A glutamate juts from a helix of the bacterial enzyme 2-iminobutanoate/2-iminopropanoate deaminase, where two loops of a designed nanobody meet it. The structures and binding effects described here all come from computer models of that interface, and none is measured.

The target: MKNIKITCKNAPKAIGPYSHAVEASGKLLFVSGQLPVDPKTNKFVARGIVEQTQQALMNAKAILKTAGYELTDICKTTVFLSDIQNFTAMNQVYAEILGEVNPARSAFEVANLPLGALVEIELIASK

The starting nanobody: DVQLQASGGGSVQAGGSLRLSCVASQNLLSIYSIGWYRQVPGSQRERVALIGRRFTDYAGSVEGRFTISRDNAKNSIYLQMNNLKPEDSAVYYCRAYAGQSYWGQGTQVTVSS

Modelled complex:
């Protein structure tokens, strides 16, 4: 079953690479929050928000592939930031990779992330 | 508005190669990503490849055989399709994502056994 994107005229307009809601009825895959750890070296990516966001999403992509899912199966994401000032730069990387998929999304600042990470991303896929 | 023109389809025997082209009316650097999709009659469109500034992605069914690339000077995106199989036969579409989606017209690819 295909994920169905919902747009609501009577809700605030979505200003970003996300949908108001996504209706999913397929087999669910829950992907643990991904930290920006390079799987080849098993070391934390000590770079800026652009590189860390890319690595976290690449790690999520690898897990999806192992489970037989595609990026286009993602229906929900949650983005944890250590500093909300990184939102715009994170969002540019996110839009490049997931913008046309347009999952339902929450993104917000948390007090701390493991390893001193700038970003952690968890997601749900359905197909 | 982004206008896209796809070309390069045709007929080929299994094991052969084709290269699809998609020309965009705007500078590719102003576009988040461009993808290639395919559709057989009676089925939904399937994304086969995506390219952004720092990211590429392929459907599992084509990984290792198809390569997406871009030429920013020519505002063009290419899909190199190698080791083609009969199940790759479809109408292929390019799509640009720039806050919303824009679609090119399809180009037919037919792979015979």
């Amino acid at each position: 079953m295909k994920n169905i994107k919902i747009t609501c005229k009577n809700a605030p307009k979505a200003i970003g690479p996300y949908s108001h809601a996504v209706e999913a009825s397929g087999k669910l895959l829950f992907v643990s929050g991904q930290l920006p750890v390079d799987p080849k070296t098993n070391k934390f990516v000590a770079r800026g928000i652009v590189e860390q966001t890319q690595q976290a999403l690449m790690n999520a992509k690898a897990i999806l592939k192992t489970a037989g899912y595609e990026l286009t199966d993602i229906c929900k994401t949650t983005v944890f930031l250590s500093d909300i000032q990184n939102f715009t730069a994170m969002n540019q990387v996110y839009a490049e990779i997931l913008g046309e998929v347009n999952p339902a999304r929450s993104a917000f600042e948390v007090a701390n992330l493991p390893l001193g990470a700038l970003v952690e991303i968890e997601l749900i896929a359905s197909k | 508005d982004v206008q896209l023109q796809a070309s390069g389809g045709g007929s080929v025997q299994a094991g052969g190669s084709l290269r699809l082209s998609c020309v965009a009316s705007q500078n590719l650097l102003s576009i988040y990503s461009i993808g290639w999709y395919r559709q057989v009659p009676g089925s939904q469109r399937e994304r086969v490849a995506l390219i952004g500034r720092r990211f590429t992605d392929y459907a599992g069914s084509v990984e290792g055989r198809f390569t997406i690339s871009r030429d920013n000077a020519k505002n063009s995106i290419y899909l190199q399709m190698n080791n083609l199989k009969p199940e790759d036969s479809a109408v292929y579409y390019c799509r640009a994502y720039a806050g919303q989606s824009y679609w090119g017209q399809g180009t037919q690819v037919t792979v015979s056994s």

Residues are numbered sequentially along each chain, without an antibody numbering scheme. The glutamate is the target's E96, and the nanobody also reaches the target's helical K61 and loop residue E100. Each step makes substitutions in the nanobody and compares the result with the reference, the best design so far.

## Step 1: Arginine to lysine

R54K, in CDR2, is predicted to weaken binding. Arginine forms a salt bridge with the target's E96, and its backbone hydrogen-bonds to target residues Q54 and E96. Lysine keeps only the Q54 bond. Despite a new backbone bond from the nanobody's Y58 to the target's K65, losing hold of E96 seems costly.

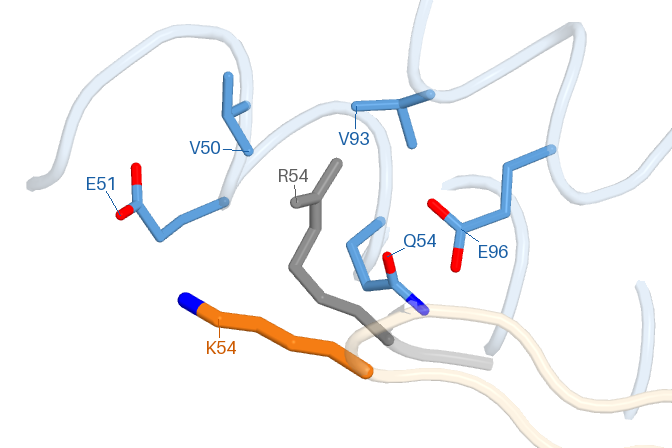
R54K, with the old side chain gray, the new one orange, and target residues including Q54 and E96 blue. Throughout, dashed lines are the polar contacts of just the one model drawn; a bond that most other predictions lack is treated as absent in the text.

## Step 2: Glutamine in CDR2

T56Q is predicted to impair binding. The threonine's backbone hydrogen bond to the target's K61 gives way to a glancing contact, perhaps because glutamine shifts the loop.

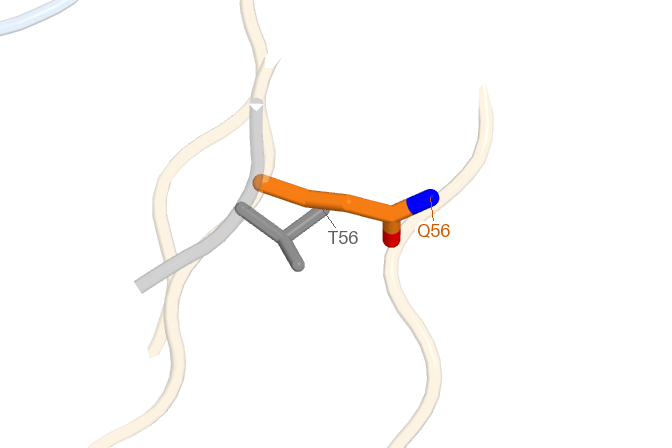
T56Q, with no target residue close enough to draw.

## Step 3: Serine to tyrosine

S33Y, in CDR1, is predicted to weaken binding sharply. Serine just brushes the target's E96, and with tyrosine the complex has no reliable arrangement. A lightly touching residue may still have little room to grow.

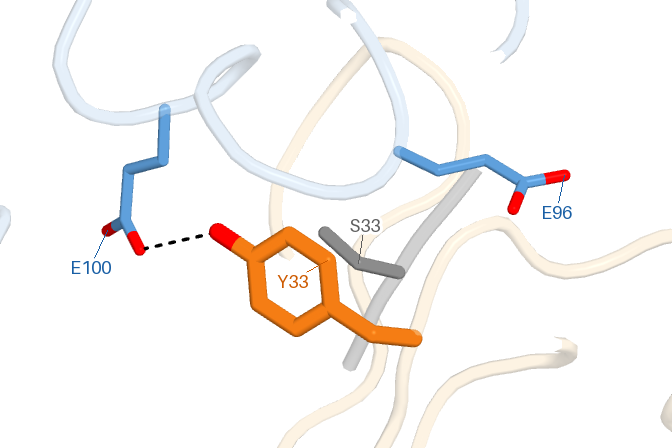
S33Y beside the target's E96 and E100.

## Step 4: Leucine to phenylalanine

L50F, in CDR2, is predicted to impair binding severely. Leucine grazes the target's E96, I97 and E100. Phenylalanine leaves the docking uncertain, possibly because its rigid ring crowds them.

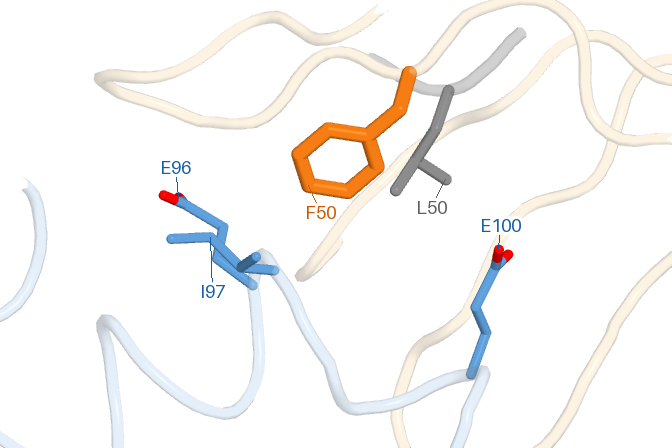
L50F near the target's E96, I97 and E100.

## Step 5: Two charged positions

D57A+R95Q is predicted to weaken binding greatly, and no dependable complex emerges. In the reference, CDR2's D57 pairs with the target's K61 and rests against its L71, while CDR3's R95 pairs with its E100. Both salt bridges become impossible, so neither substitution can be blamed alone.

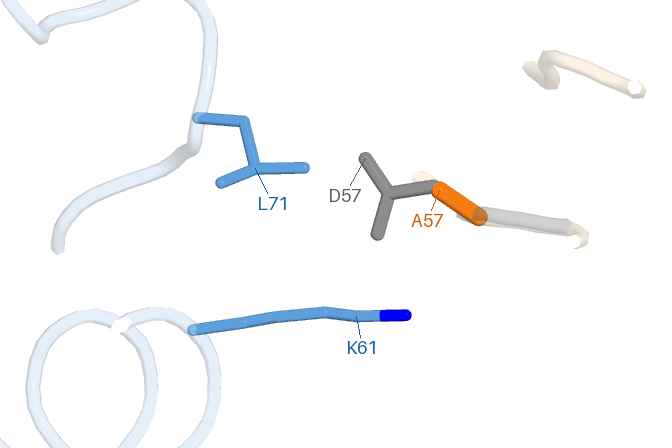
D57A laid onto the earlier pose, with the target's K61 and L71.

## Step 6: Glycine in CDR1

Y32G is predicted to impair binding heavily, leaving the nanobody's placement unresolved. Tyrosine lies against the target's A95 and E96. Glycine has no side chain to cover them and may also loosen the loop.

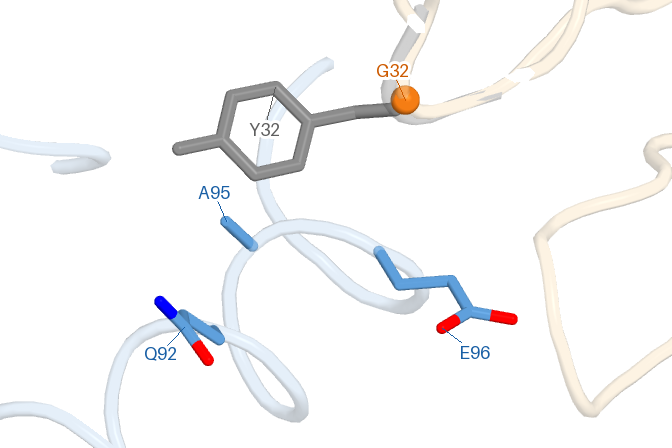
Y32G laid onto the earlier pose, with the target's Q92, A95 and E96.

## Step 7: Two arginines

R54Y+R95N is predicted to improve binding and becomes the reference. Y54 keeps both backbone hydrogen bonds and trades a salt bridge for packing against the target's V50, Q54, V93 and E96. Its neighbor F55 gains contact with target residues Q54 and V93 while leaving K61.

N95 makes no lasting contact. The target's E100 loses salt bridges from the nanobody's R95 and R47 and a hydrogen bond from Y37, but gains one from S101. Broader packing plausibly outweighs these losses, though the two substitutions are not tested separately.

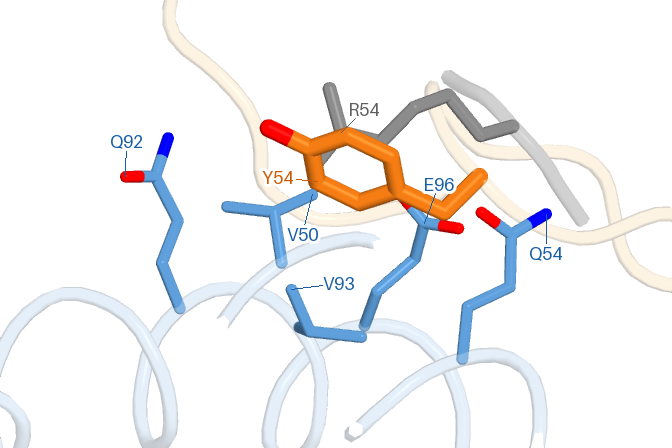
R54Y among the target's V50, Q54, Q92, V93 and E96.

## Step 8: Phenylalanine to valine

F55V, in CDR2, is predicted to weaken binding. Phenylalanine spans the target's Q54, L57, M58, V93, E96 and I97, a largely hydrophobic patch. Valine keeps the backbone bond to E96 but misses L57, M58 and V93, and the nanobody's Y54 stops packing against E96. The patch is probably underfilled.

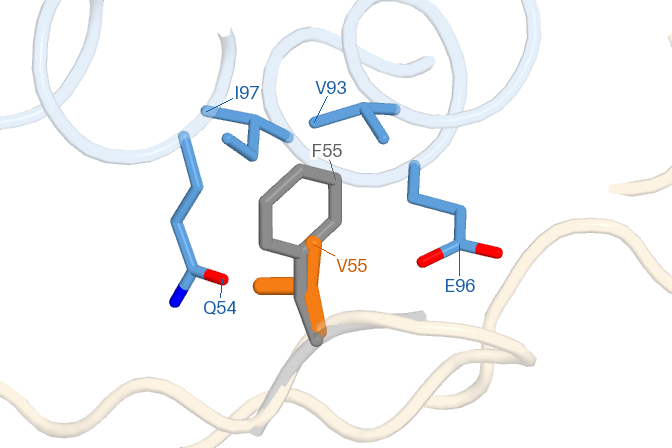
F55V with the target's Q54, V93, E96 and I97, the old binder laid onto the new pose.

## Step 9: Aspartate and tryptophan

L50D+Y54W is predicted to impair binding drastically, with no trustworthy docking. Aspartate puts a charge where leucine meets the target's hydrophobic I97, and tryptophan enlarges the ring lying against its V50 and V93. Either could be responsible.

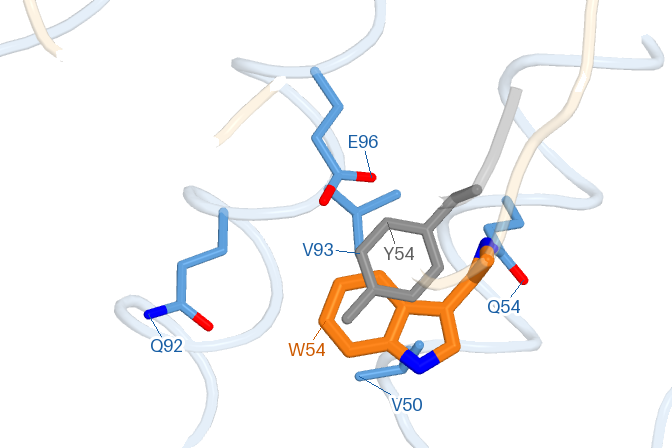
Y54W with the target's V50, Q54, Q92, V93 and E96.

## Step 10: Glycine to arginine

G52R, in CDR2, is predicted to weaken binding steeply, and the complex becomes uncertain. Glycine sits at the edge of contact with the target's E96. Arginine offers a complementary charge, but probably lacks the space to use it.

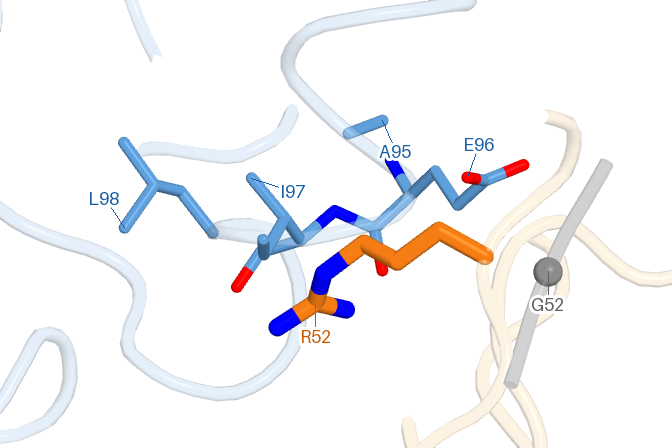
G52R laid onto the earlier pose, with the target's A95, E96, I97 and L98.

## Step 11: Arginine and phenylalanine

Y32R+D57F is predicted to impair binding severely and yields no credible arrangement. It replaces a ring that now rests on the target's Q92 and A95 and removes the charge paired with its K61. The two effects cannot be separated.

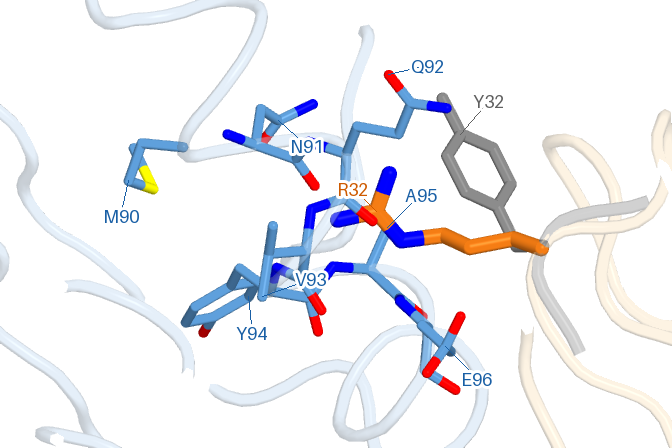
Y32R laid onto the earlier pose, with target residues including Q92, A95 and E96.

## Step 12: Glutamine and histidine

D57Q+Y97H is predicted to weaken binding greatly. Q57 gives up the salt bridge to the target's K61 and hydrogen-bonds to the backbone of its E96 instead. In CDR3, H97 keeps tyrosine's contacts with the target's A95 and G99 and bonds to the G99 backbone, but no longer covers E100. The new hydrogen bonds apparently cannot repay the losses.

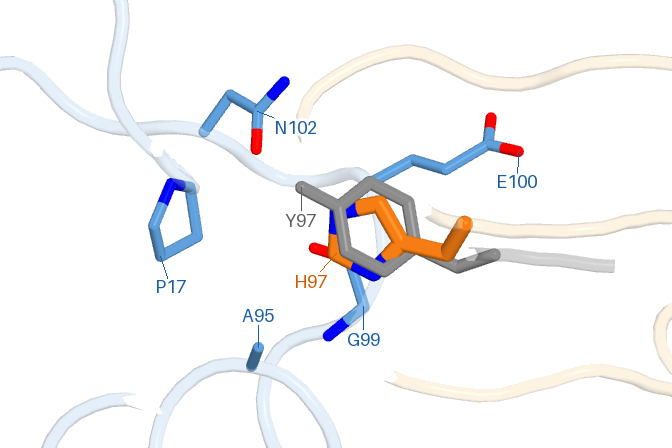
Y97H with target residues including A95, G99 and E100.

## Step 13: Leucine and arginine

F55L+S101R is predicted to impair binding. Leucine keeps most of phenylalanine's contacts but loses its packing against the target's E96. In CDR3, R101 forms a salt bridge with the target's E100, which also regains its links to the nanobody's Y37 and R47. However, R101 approaches the target's positive K5, and the nanobody's Y97 leaves the target's A95. Repulsion or poorer packing could explain the result.

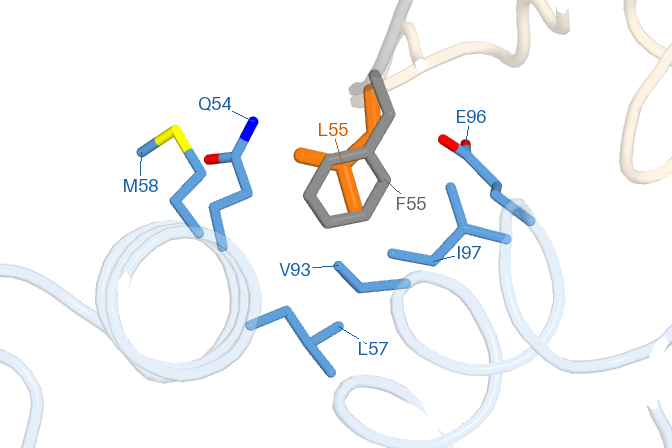
F55L against the target's Q54, L57, M58, V93, E96 and I97.

## Step 14: Phenylalanine to tryptophan

F55W is predicted to weaken binding sharply, with no convincing fit. The hydrophobic patch that holds phenylalanine, around the target's L57, M58 and I97, may be too tight for a double ring.

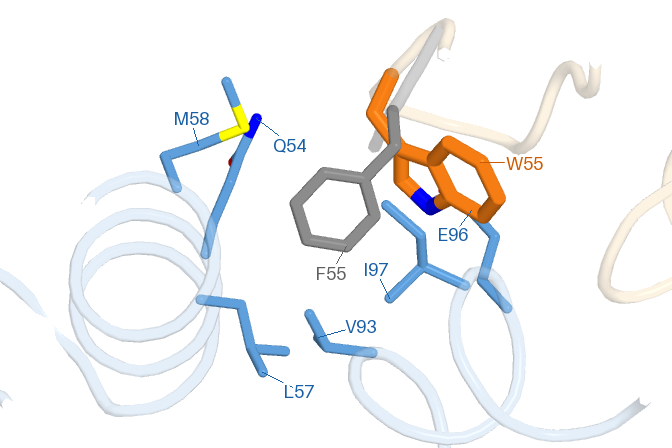
F55W laid onto the earlier pose, with target residues including L57, M58 and I97.

## Step 15: Two tyrosines

Y54S+Y97F is predicted to impair binding heavily, and the docking is unresolved. Serine removes the ring covering the target's V50 and V93, while phenylalanine removes only a hydroxyl near its G99 and E100. The lost ring is the likelier cause, but this pair cannot prove it.

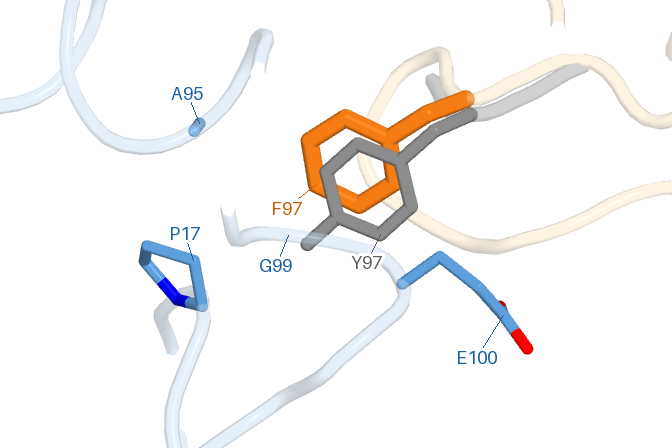
Y97F laid onto the earlier pose, with the target's P17, A95, G99 and E100.

## Step 16: Phenylalanine to glycine

F55G is predicted to weaken binding drastically, leaving no reliable complex. Nothing remains to fill the space against the target's L57, M58 and I97. Alongside valine and tryptophan, this suggests a narrow size preference.

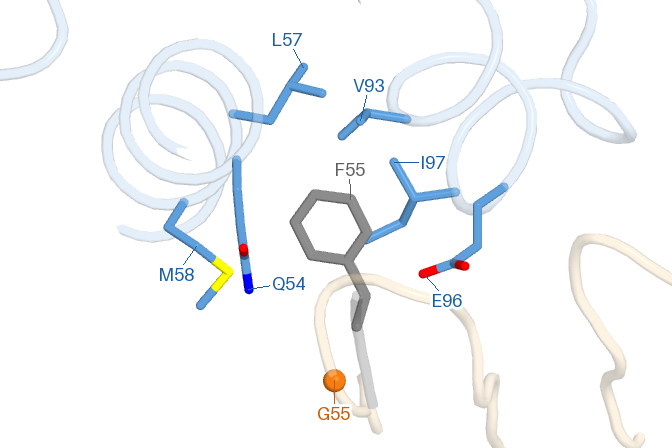
F55G laid onto the earlier pose, with target residues including L57, M58 and I97.

## Step 17: Tyrosine to valine

Y32V is predicted to strengthen binding and is carried forward as the reference. Valine packs against the target's E96, whereas tyrosine lay on its Q92 and A95. The nanobody's Y37 regains its hydrogen bond to the target's E100, and Y58 adds a backbone bond to the target's K61. Meanwhile, the nanobody's S101 and Y97 let go of the target's E100 and A95, respectively. A compact side chain may seat the nanobody better while supplying packing that glycine cannot.

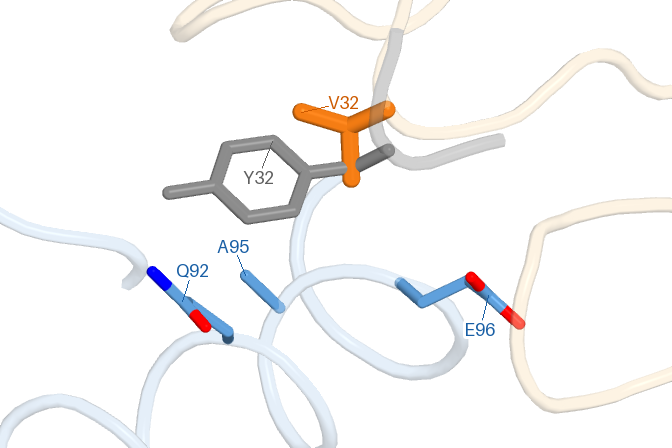
Y32V beside the target's Q92, A95 and E96.

## Step 18: Arginine to glutamine

R53Q, in CDR2, is predicted to leave binding about the same, so the reference stands. Both residues hydrogen-bond to the target's E96 through their backbone, which probably makes the charge dispensable.

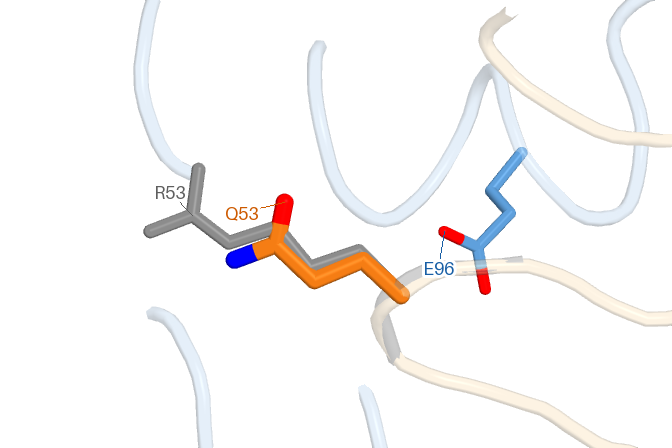
R53Q beside the target's E96.

## Step 19: Isoleucine and glycine

T56I+S101G is predicted to make little difference to binding and is not kept. In this reference, position 56 has no persistent contact with either side chain, and position 101 only skims the target's E100. That glutamate swaps one hydrogen-bond partner, the nanobody's Y37, for another, N95.

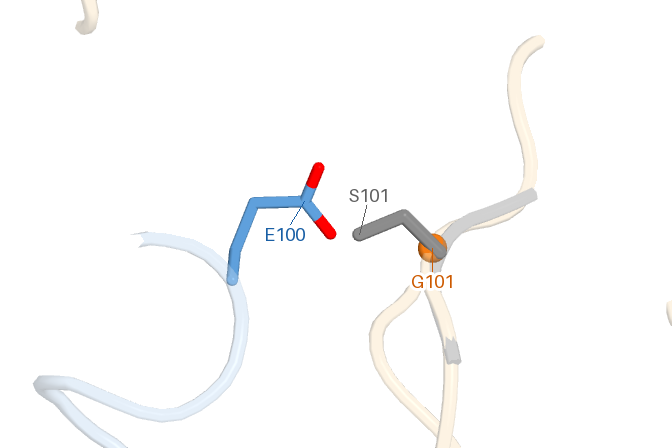
S101G beside the target's E100.

## What the target wants

The best design carries Y32V+R54Y+R95N. It is predicted to bind far better than the start, with a confidently modelled interface.

Its sequence: DVQLQASGGGSVQAGGSLRLSCVASQNLLSIVSIGWYRQVPGSQRERVALIGRYFTDYAGSVEGRFTISRDNAKNSIYLQMNNLKPEDSAVYYCNAYAGQSYWGQGTQVTVSS

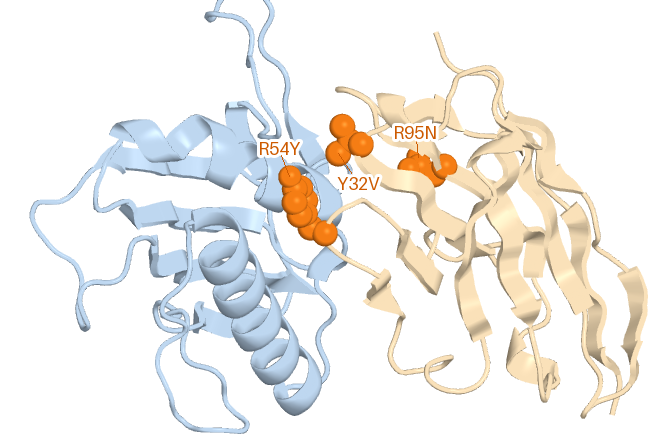
The final complex, target pale blue and nanobody pale orange, with side chains that differ from the start as orange spheres.

The predictions favor a close fit around the target's E96, held by the backbone of nanobody residues 53 to 55 and flanked by V32 and S33. They favor phenylalanine at 55, filling the patch around the target's L57, M58 and I97, and a compact hydrophobic residue at 32. Tyrosine at 54 covers the target's V50 and V93, though its predicted benefit appears only together with N95.

Aspartate at 57, paired with the target's K61, looks worth keeping, as does tyrosine at 97 over the target's G99 and E100, although both are changed only in paired substitutions. Salt bridges to E100 seem optional, and nanobody positions 53, 56 and 101 tolerate some changes in the final design.

The predictions disfavor added bulk at nanobody positions 33, 50 and 52, glycine at 32, and resizing the side chain at 55. On this surface, shape appears to count for more than extra charge.